# Reading the interface of a minibinder for a helix-turn-helix regulator

The target is a bacterial helix-turn-helix transcriptional regulator, or possibly one domain of it.

Target sequence: MVVERRIPWPFGLSCREVQILHWVTRGCSNPQIAKKLFISPRTVSTHVEHLLVKLGSQSRVQLAALAVEAGLLLASEM

Its site combines a largely nonpolar loop, including I7, W9, P10 and F11, with a helical surface bearing L55, L66, E69 and A70 and a following loop containing G71 and L74. A 78-residue minibinder faces it with helices 2 and 3.

Starting binder: SLSRREIARRVLRLARRKDPLLGRQFDHFLRRAERNRGGDEAARRRRRRIARAWFRHFRERFPGDAEMRSLANEFLAL

Predicted structure:
């Protein structure tokens, strides 16, 4: 149903953003994330910038720390 | 009236029933928040910001669930 769909995570994160966030928390660089997700490093960079805004973080280190604290890390299937 | 802790516990029960993965993520946040209870003011503000993001999300994710909406609104009014 339209009512219970679309936004699977807090902070308005999309599925792709959570996938990128997962690899950011594991210390992967943008080129490494790009390889894992079959997208360009520039696309990864754009998503990371959006994540910084959505999560109110000013650095990748802060972003990763907040993701862990907020419970946004998923099991091995990410 | 319900405390923040009691609201969170009830919302967790509802969330687990509706979306077990989302429930596990929220549970992870709640367990970390409990382990790190106290701390400086900045840490408490951050945990509150994260909690509010979760409750806004549950309200949006399950808009047809009156109990979820009521509990989330009660937390967000605190």
């Amino acid at each position: 149903m339209v009512v219970e769909r679309r936004i699977p995570w807090p902070f308005g994160l999309s599925c792709r953003e959570v996938q990128i966030l997962h690899w950011v928390t594991r210390g992967c660089s943008n080129p490494q994330i790009a390889k894992k997700l079959f997208i360009s490093p520039r696309t990864v960079s754009t998503h990371v910038e959006h994540l910084l805004v959505k999560l109110g973080s000013q650095s990748r280190v802060q972003l990763a720390a907040l993701a862990v604290e907020a419970g946004l890390l998923l099991a091995s299937e990410m | 009236s319900l405390s923040r802790r009691e609201i969170a516990r009830r919302v967790l029960r509802l969330a687990r029933r509706k979306d077990p993965l989302l429930g596990r993520q929220f549970d992870h946040f709640l367990r970390r928040a409990e382990r790190n209870r106290g701390g400086d003011e900045a840490a408490r503000r951050r945990r509150r910001r994260i909690a509010r993001a979760w409750f806004r999300h549950f309200r949006e994710r399950f808009p047809g669930d009156a109990e979820m909406r009521s509990l989330a609104n009660e937390f967000l009014a605190l």

All structures and binding effects here are model predictions, and experiments might show something different. Each trial changes the binder and compares it with the reference, the best design so far.

## Trial 1

Problem: What follows from Q to E at position 25 (helix 2) with R to K at position 61 (helix 3)?

Solution: The pair is computed to be strongly unfavorable. In the reference, Q25 rests against the target's G71 and L74, and R61 against its I7. The variant has no reliable placement, so neither change can be singled out.

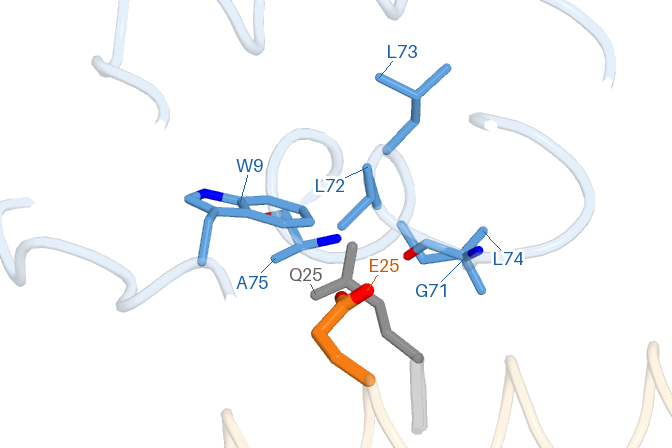
Q to E at position 25 near target G71 and L74, with the old side chain gray, the new one orange and target residues blue. Throughout, dashed lines are the polar contacts of just the one model drawn; the text goes by what most predictions agree on, which may be fewer bonds.

## Trial 2

Problem: How does helix 3 take W to I at position 54 and H to Y at position 57?

Solution: Together they are computed to be highly unfavorable. W54 touches the target's P10 and hydrogen-bonds to its A70 backbone, while H57 meets I7, W9 and P10 and bonds to the W9 backbone. The variant's pose is uncertain. Isoleucine cannot donate a side-chain hydrogen bond and tyrosine needs more room, so either could contribute.

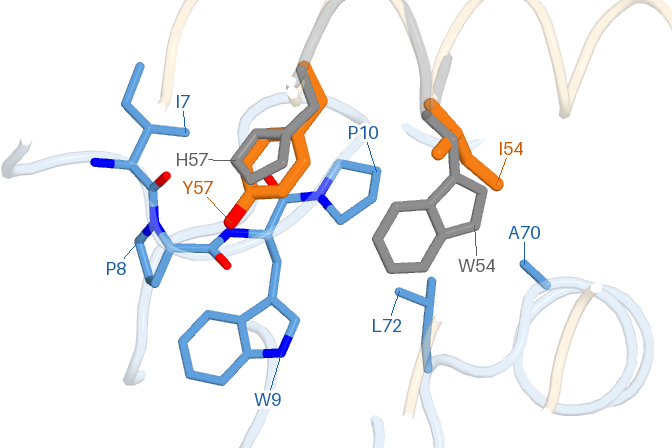
W to I at position 54 and H to Y at position 57, laid onto the earlier pose near target W9, P10 and A70.

## Trial 3

Problem: What about R to I at position 46 (helix 3) with F to Y at position 62 (a loop)?

Solution: The computed effect is very unfavorable. R46 lies along the target's L66 and E69, forming a salt bridge with the latter; F62 has no lasting target contact. No dependable pose emerges. Losing the charge pair is a plausible cause, though the changes are not separated.

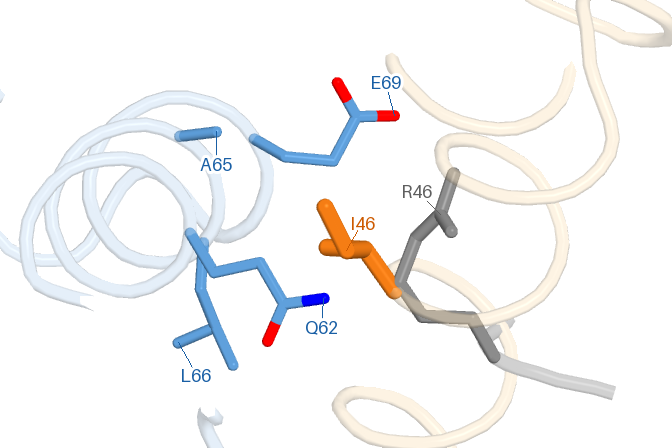
R to I at position 46, near target L66 and E69.

## Trial 4

Problem: Does L to F at position 21, in helix 2, make a difference?

Solution: It is computed to be about neutral, and the reference stays. Leucine touches the target's L74, whereas phenylalanine meets W9 and A75. One nonpolar contact patch seems simply to replace another.

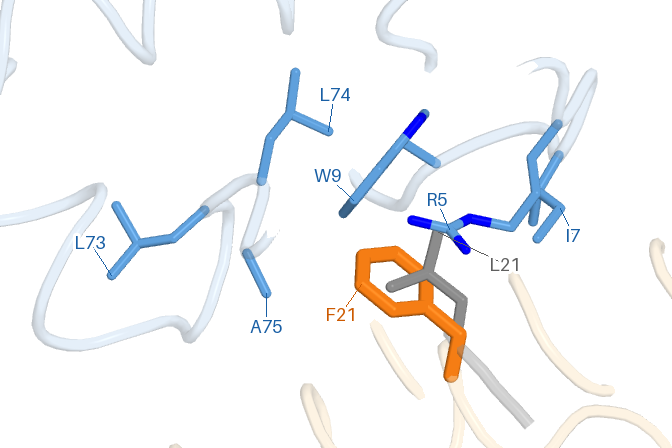
L to F at position 21, near target W9, L74 and A75.

## Trial 5

Problem: How does H to N at position 28, in helix 2, fare?

Solution: This change is computed to be unfavorable. Histidine sits against the target's G71, which asparagine only grazes. The binder's Q25 gains a hydrogen bond to the target's L72 backbone, apparently without compensating.

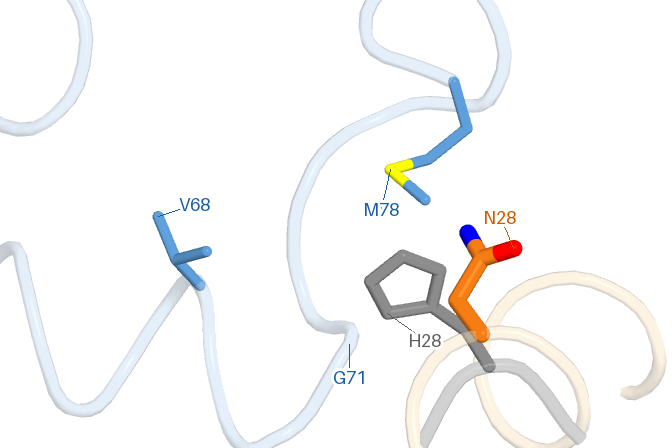
H to N at position 28, near target V68 and G71.

## Trial 6

Problem: What comes of H to A at position 57, in helix 3?

Solution: Alanine is computed to be favorable, and this design becomes the reference. It gives up histidine's contact with the target's I7 and hydrogen bond to W9, but still touches W9 and P10. The binder's L22, A53 and R61 now reach target W9, P10 and P8, respectively. A small side chain may let the binder settle against this loop, outweighing the lost bond.

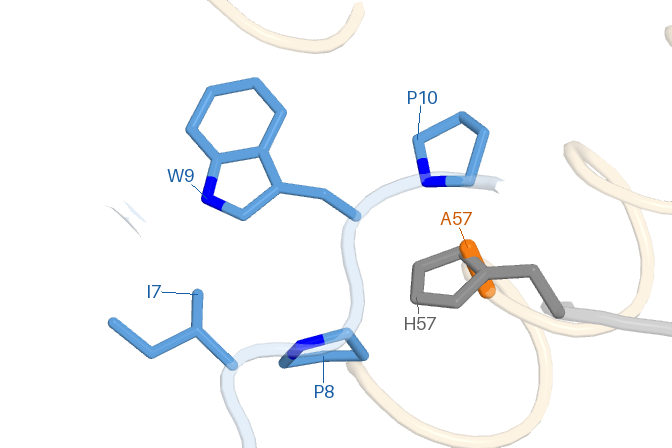
H to A at position 57, near target I7, W9 and P10.

## Trial 7

Problem: What does H to S at position 28 do?

Solution: The computed effect is roughly neutral, so the reference is kept. Serine scarcely reaches the target's G71, and binder R61 leaves target P8. Asparagine also loosens the G71 contact yet fares worse, on an earlier reference; the contacts do not explain the difference.

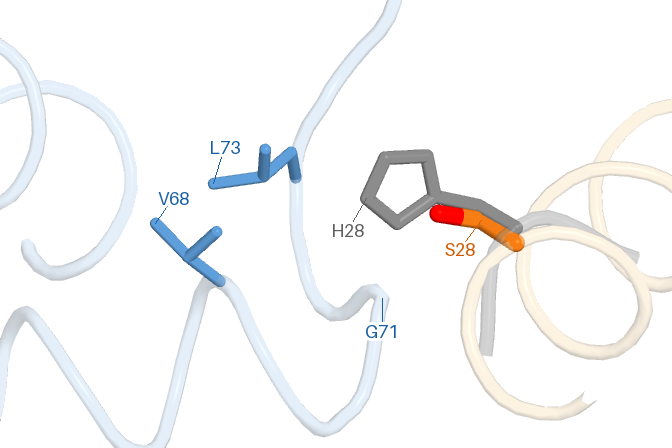
H to S at position 28, near target V68 and G71.

## Trial 8

Problem: How does R to L at position 49, in helix 3, compare?

Solution: Leucine is computed to be unfavorable. Arginine leans on the target's F11 and hydrogen-bonds to its L55 backbone. Leucine only brushes F11, and binder R46 loses target L66. Reach and a hydrogen-bond donor appear more useful here than nonpolar character.

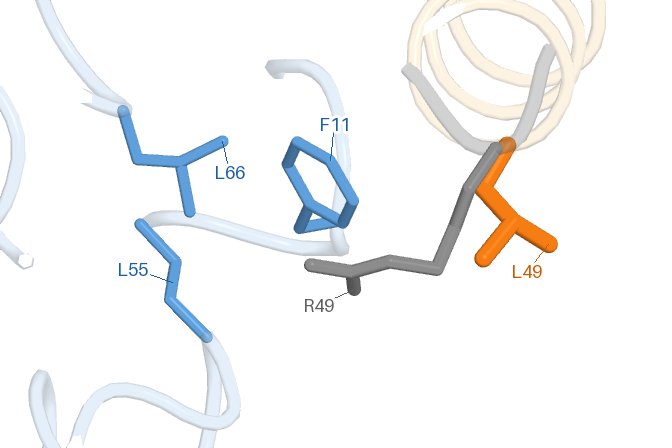
R to L at position 49, near target F11 and L55.

## Trial 9

Problem: What is the effect of A to D at position 57?

Solution: It is computed to be sharply unfavorable. Aspartate keeps the target's P10 and bonds to its F11 backbone, but loses W9. Some contacts form elsewhere, while binder L22, R46 and A53 lose their packing with target W9, E69 and P10, respectively. Placing a charge against this nonpolar loop probably costs more than new hydrogen bonds return.

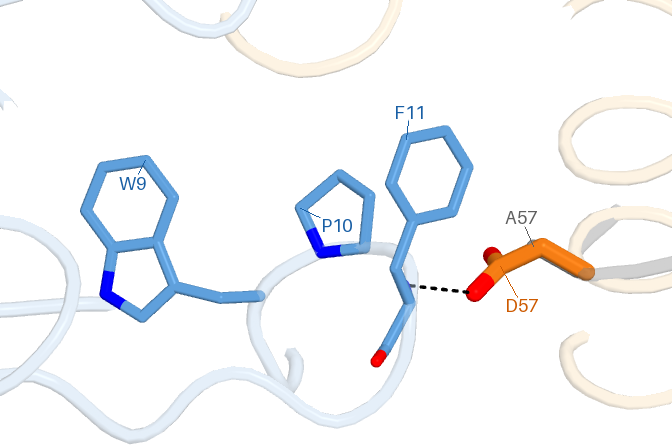
A to D at position 57 near target W9, P10 and F11, with the old binder laid onto the new pose.

## Trial 10

Problem: How does helix 2 respond to L to F at position 21 with Q to R at position 25?

Solution: The combination is computed to be favorable and becomes the reference. L21 by now has no stable target contact, but F21 meets the target's R5, I7 and W9. R25 keeps glutamine's contacts with W9 and G71, adds L74 and forms a salt bridge with E77. Binder L22 moves from target W9 to I7, among other shifts. The ring and the charge may cooperate, but neither change is tested alone on this background.

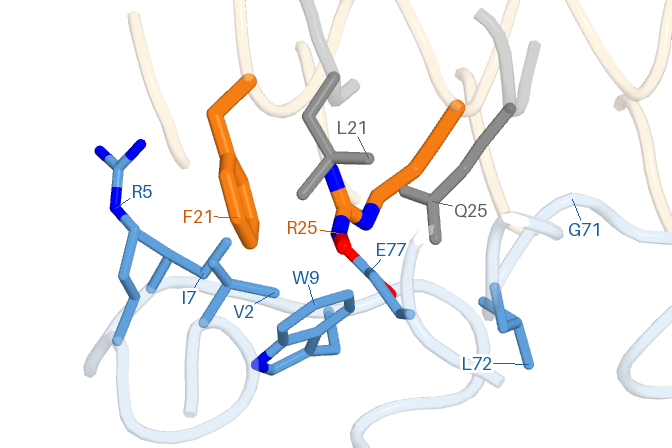
L to F at position 21 and Q to R at position 25, near target R5, I7, W9 and E77.

## Trial 11

Problem: What happens with R to S at position 25?

Solution: Serine is computed to be strongly unfavorable. It hydrogen-bonds to the target's G71 backbone but loses arginine's packing and its salt bridge with E77. Binder F21 also leaves target R5 and I7, suggesting that R25 helps hold its neighbor in place.

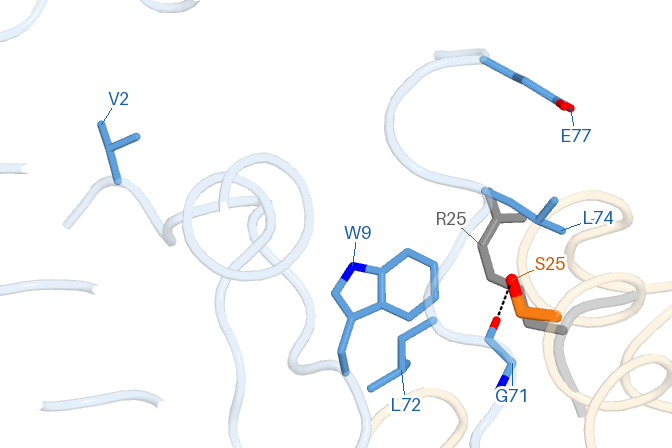
R to S at position 25, near target W9, G71 and E77.

## Trial 12

Problem: And R to K at position 25?

Solution: The computed result is again very unfavorable. Lysine touches the target's L74 and bonds to its L73 backbone, but misses W9, G71 and E77, and binder F21 loses target R5 and I7. Positive charge alone seems insufficient; arginine's longer reach and flat tip probably matter.

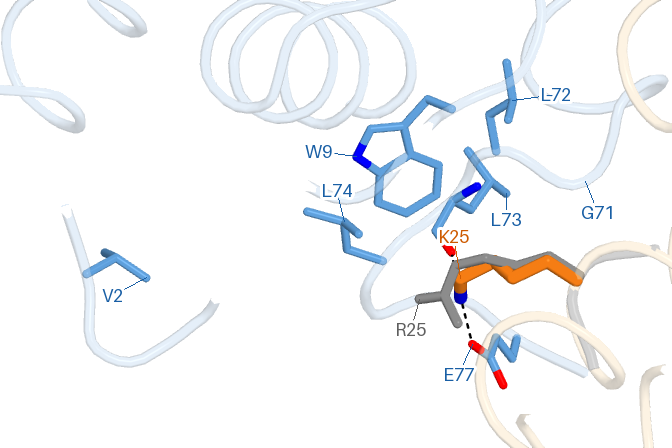
R to K at position 25, near target L73, L74 and E77.

## Trial 13

Problem: What do R to K at position 46 and I to L at position 50 do in helix 3?

Solution: They are computed to be highly unfavorable together. R46's contact with target L66 and salt bridge with E69 give way to a faint touch on E69. L50 keeps the target's F11 and A70 but loses isoleucine's contacts with L66 and E69. The pose shifts, and binder F21 and L22 leave target I7. Exact shape seems to matter at one or both positions.

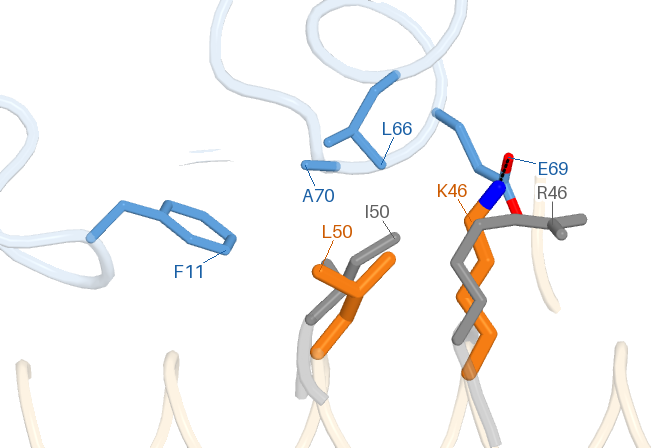
R to K at position 46 and I to L at position 50, near target F11, L66, E69 and A70.

## Trial 14

Problem: How do R to H at position 25 and F to I at position 29, both in helix 2, fare?

Solution: This pair is computed to be severely unfavorable. In the reference, R25 pairs with the target's E77 and F29 covers its A70. The variant cannot be placed reliably. Short, mostly neutral histidine is unlikely to replace arginine, but isoleucine's share is unknown.

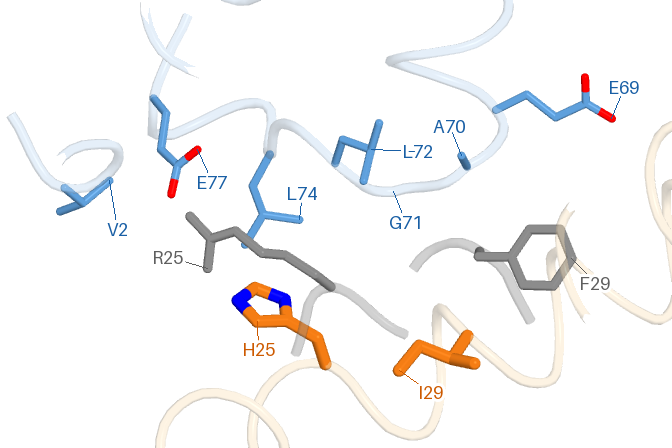
R to H at position 25 and F to I at position 29, laid onto the earlier pose near target A70 and E77.

## Trial 15

Problem: What about R to E at position 25 with F to L at position 29?

Solution: The computed outcome is strongly unfavorable, with no trustworthy pose. Glutamate could repel R25's former partner, the target's E77, while leucine removes the ring beside target A70. Either may be responsible.

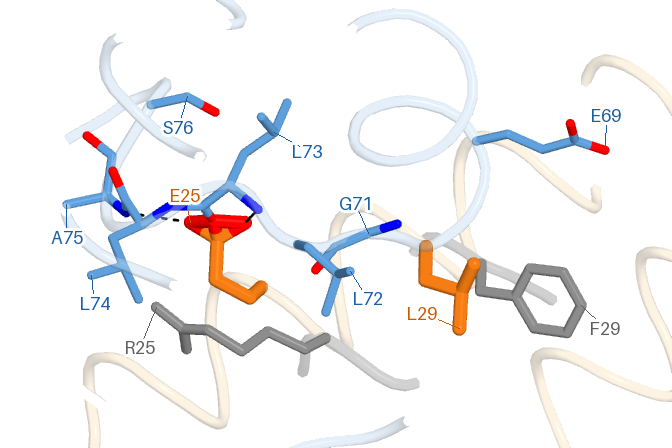
R to E at position 25 and F to L at position 29, near target E69, G71 and L74.

## Trial 16

Problem: What does F to K at position 29 do by itself?

Solution: Alone, it is computed to be very unfavorable, leaving the pose unresolved. Phenylalanine's contact with the target's A70 looks modest, but a flexible, charged side chain probably suits that nonpolar spot poorly. The ring may also support the binder's own fold.

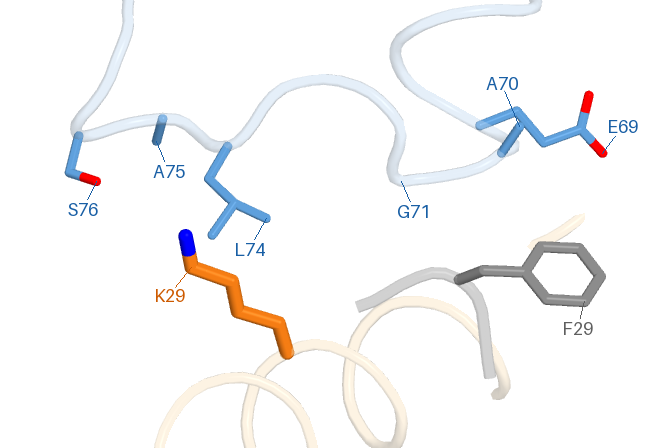
F to K at position 29, laid onto the earlier pose near target E69 and A70.

## Trial 17

Problem: What follows from F to L at position 29 with I to S at position 50?

Solution: These changes are computed to be heavily unfavorable. F29 and I50 both meet the target's A70, and I50 also touches F11, L66 and E69. No credible pose results. Shrinking both plausibly hollows out the nonpolar center of the interface.

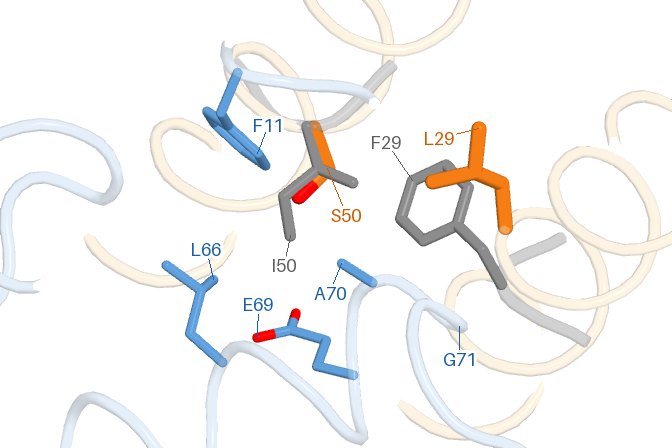
F to L at position 29 and I to S at position 50, laid onto the earlier pose near target F11, L66 and A70.

## Trial 18

Problem: How does the binder take F to K at position 21 and R to A at position 49?

Solution: The computed effect is strongly unfavorable. K21 keeps none of phenylalanine's contacts with the target's R5, I7 and W9. A49 loses arginine's bond to the target's L55 backbone and only skims F11, while binder R25 leaves target G71. Both changes may contribute.

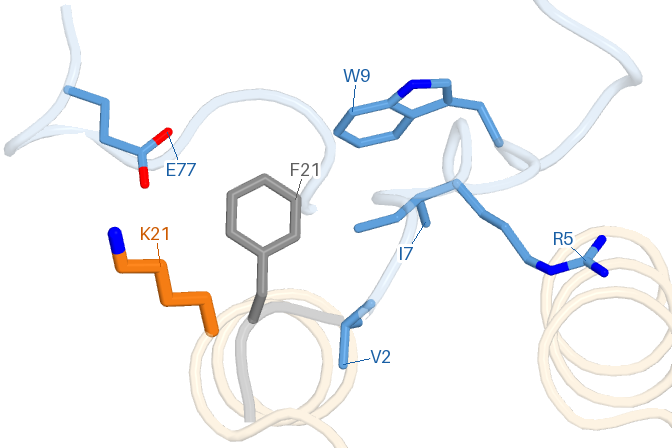
F to K at position 21, near target R5, I7 and W9.

## What the target asks of a binder

The best design comes from trial 10 and carries L to F at position 21, Q to R at position 25 and H to A at position 57. It is computed to be far more favorable than the start, with a confidently predicted interface.

Final binder: SLSRREIARRVLRLARRKDPFLGRRFDHFLRRAERNRGGDEAARRRRRRIARAWFRAFRERFPGDAEMRSLANEFLAL

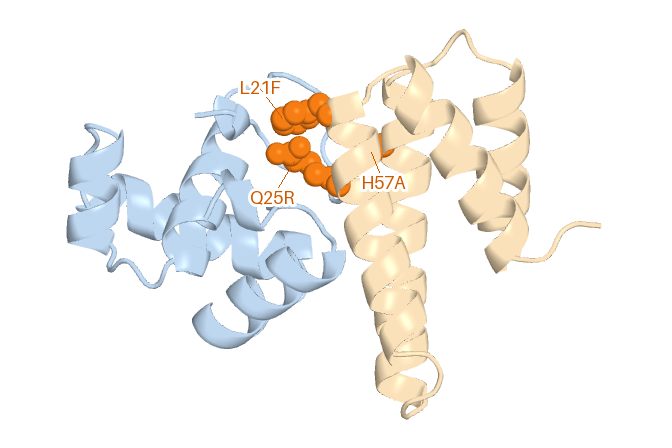
The final complex, with the target pale blue, the binder pale orange and side chains that differ from the start as orange spheres.

On binder helix 2, the predictions favor arginine at position 25, reaching the target's W9 and E77, alongside phenylalanine at 21, against target R5, I7 and W9. They also favor keeping F29 over target A70. Position 28 tolerates serine, though asparagine fares worse than histidine.

On helix 3, they favor small, uncharged alanine at 57 beside the target's P10, and arginine at 49 for the target's L55 backbone. Binder R46, I50 and W54 also appear worth keeping, for a salt bridge to target E69, nonpolar packing and a bond to the target's A70 backbone, respectively, although each is changed only in combination.

The predictions argue against charges in the nonpolar contacts at positions 29 and 57, against shortening the arginines at 25 and 49, and against assuming that lysine can stand in for arginine.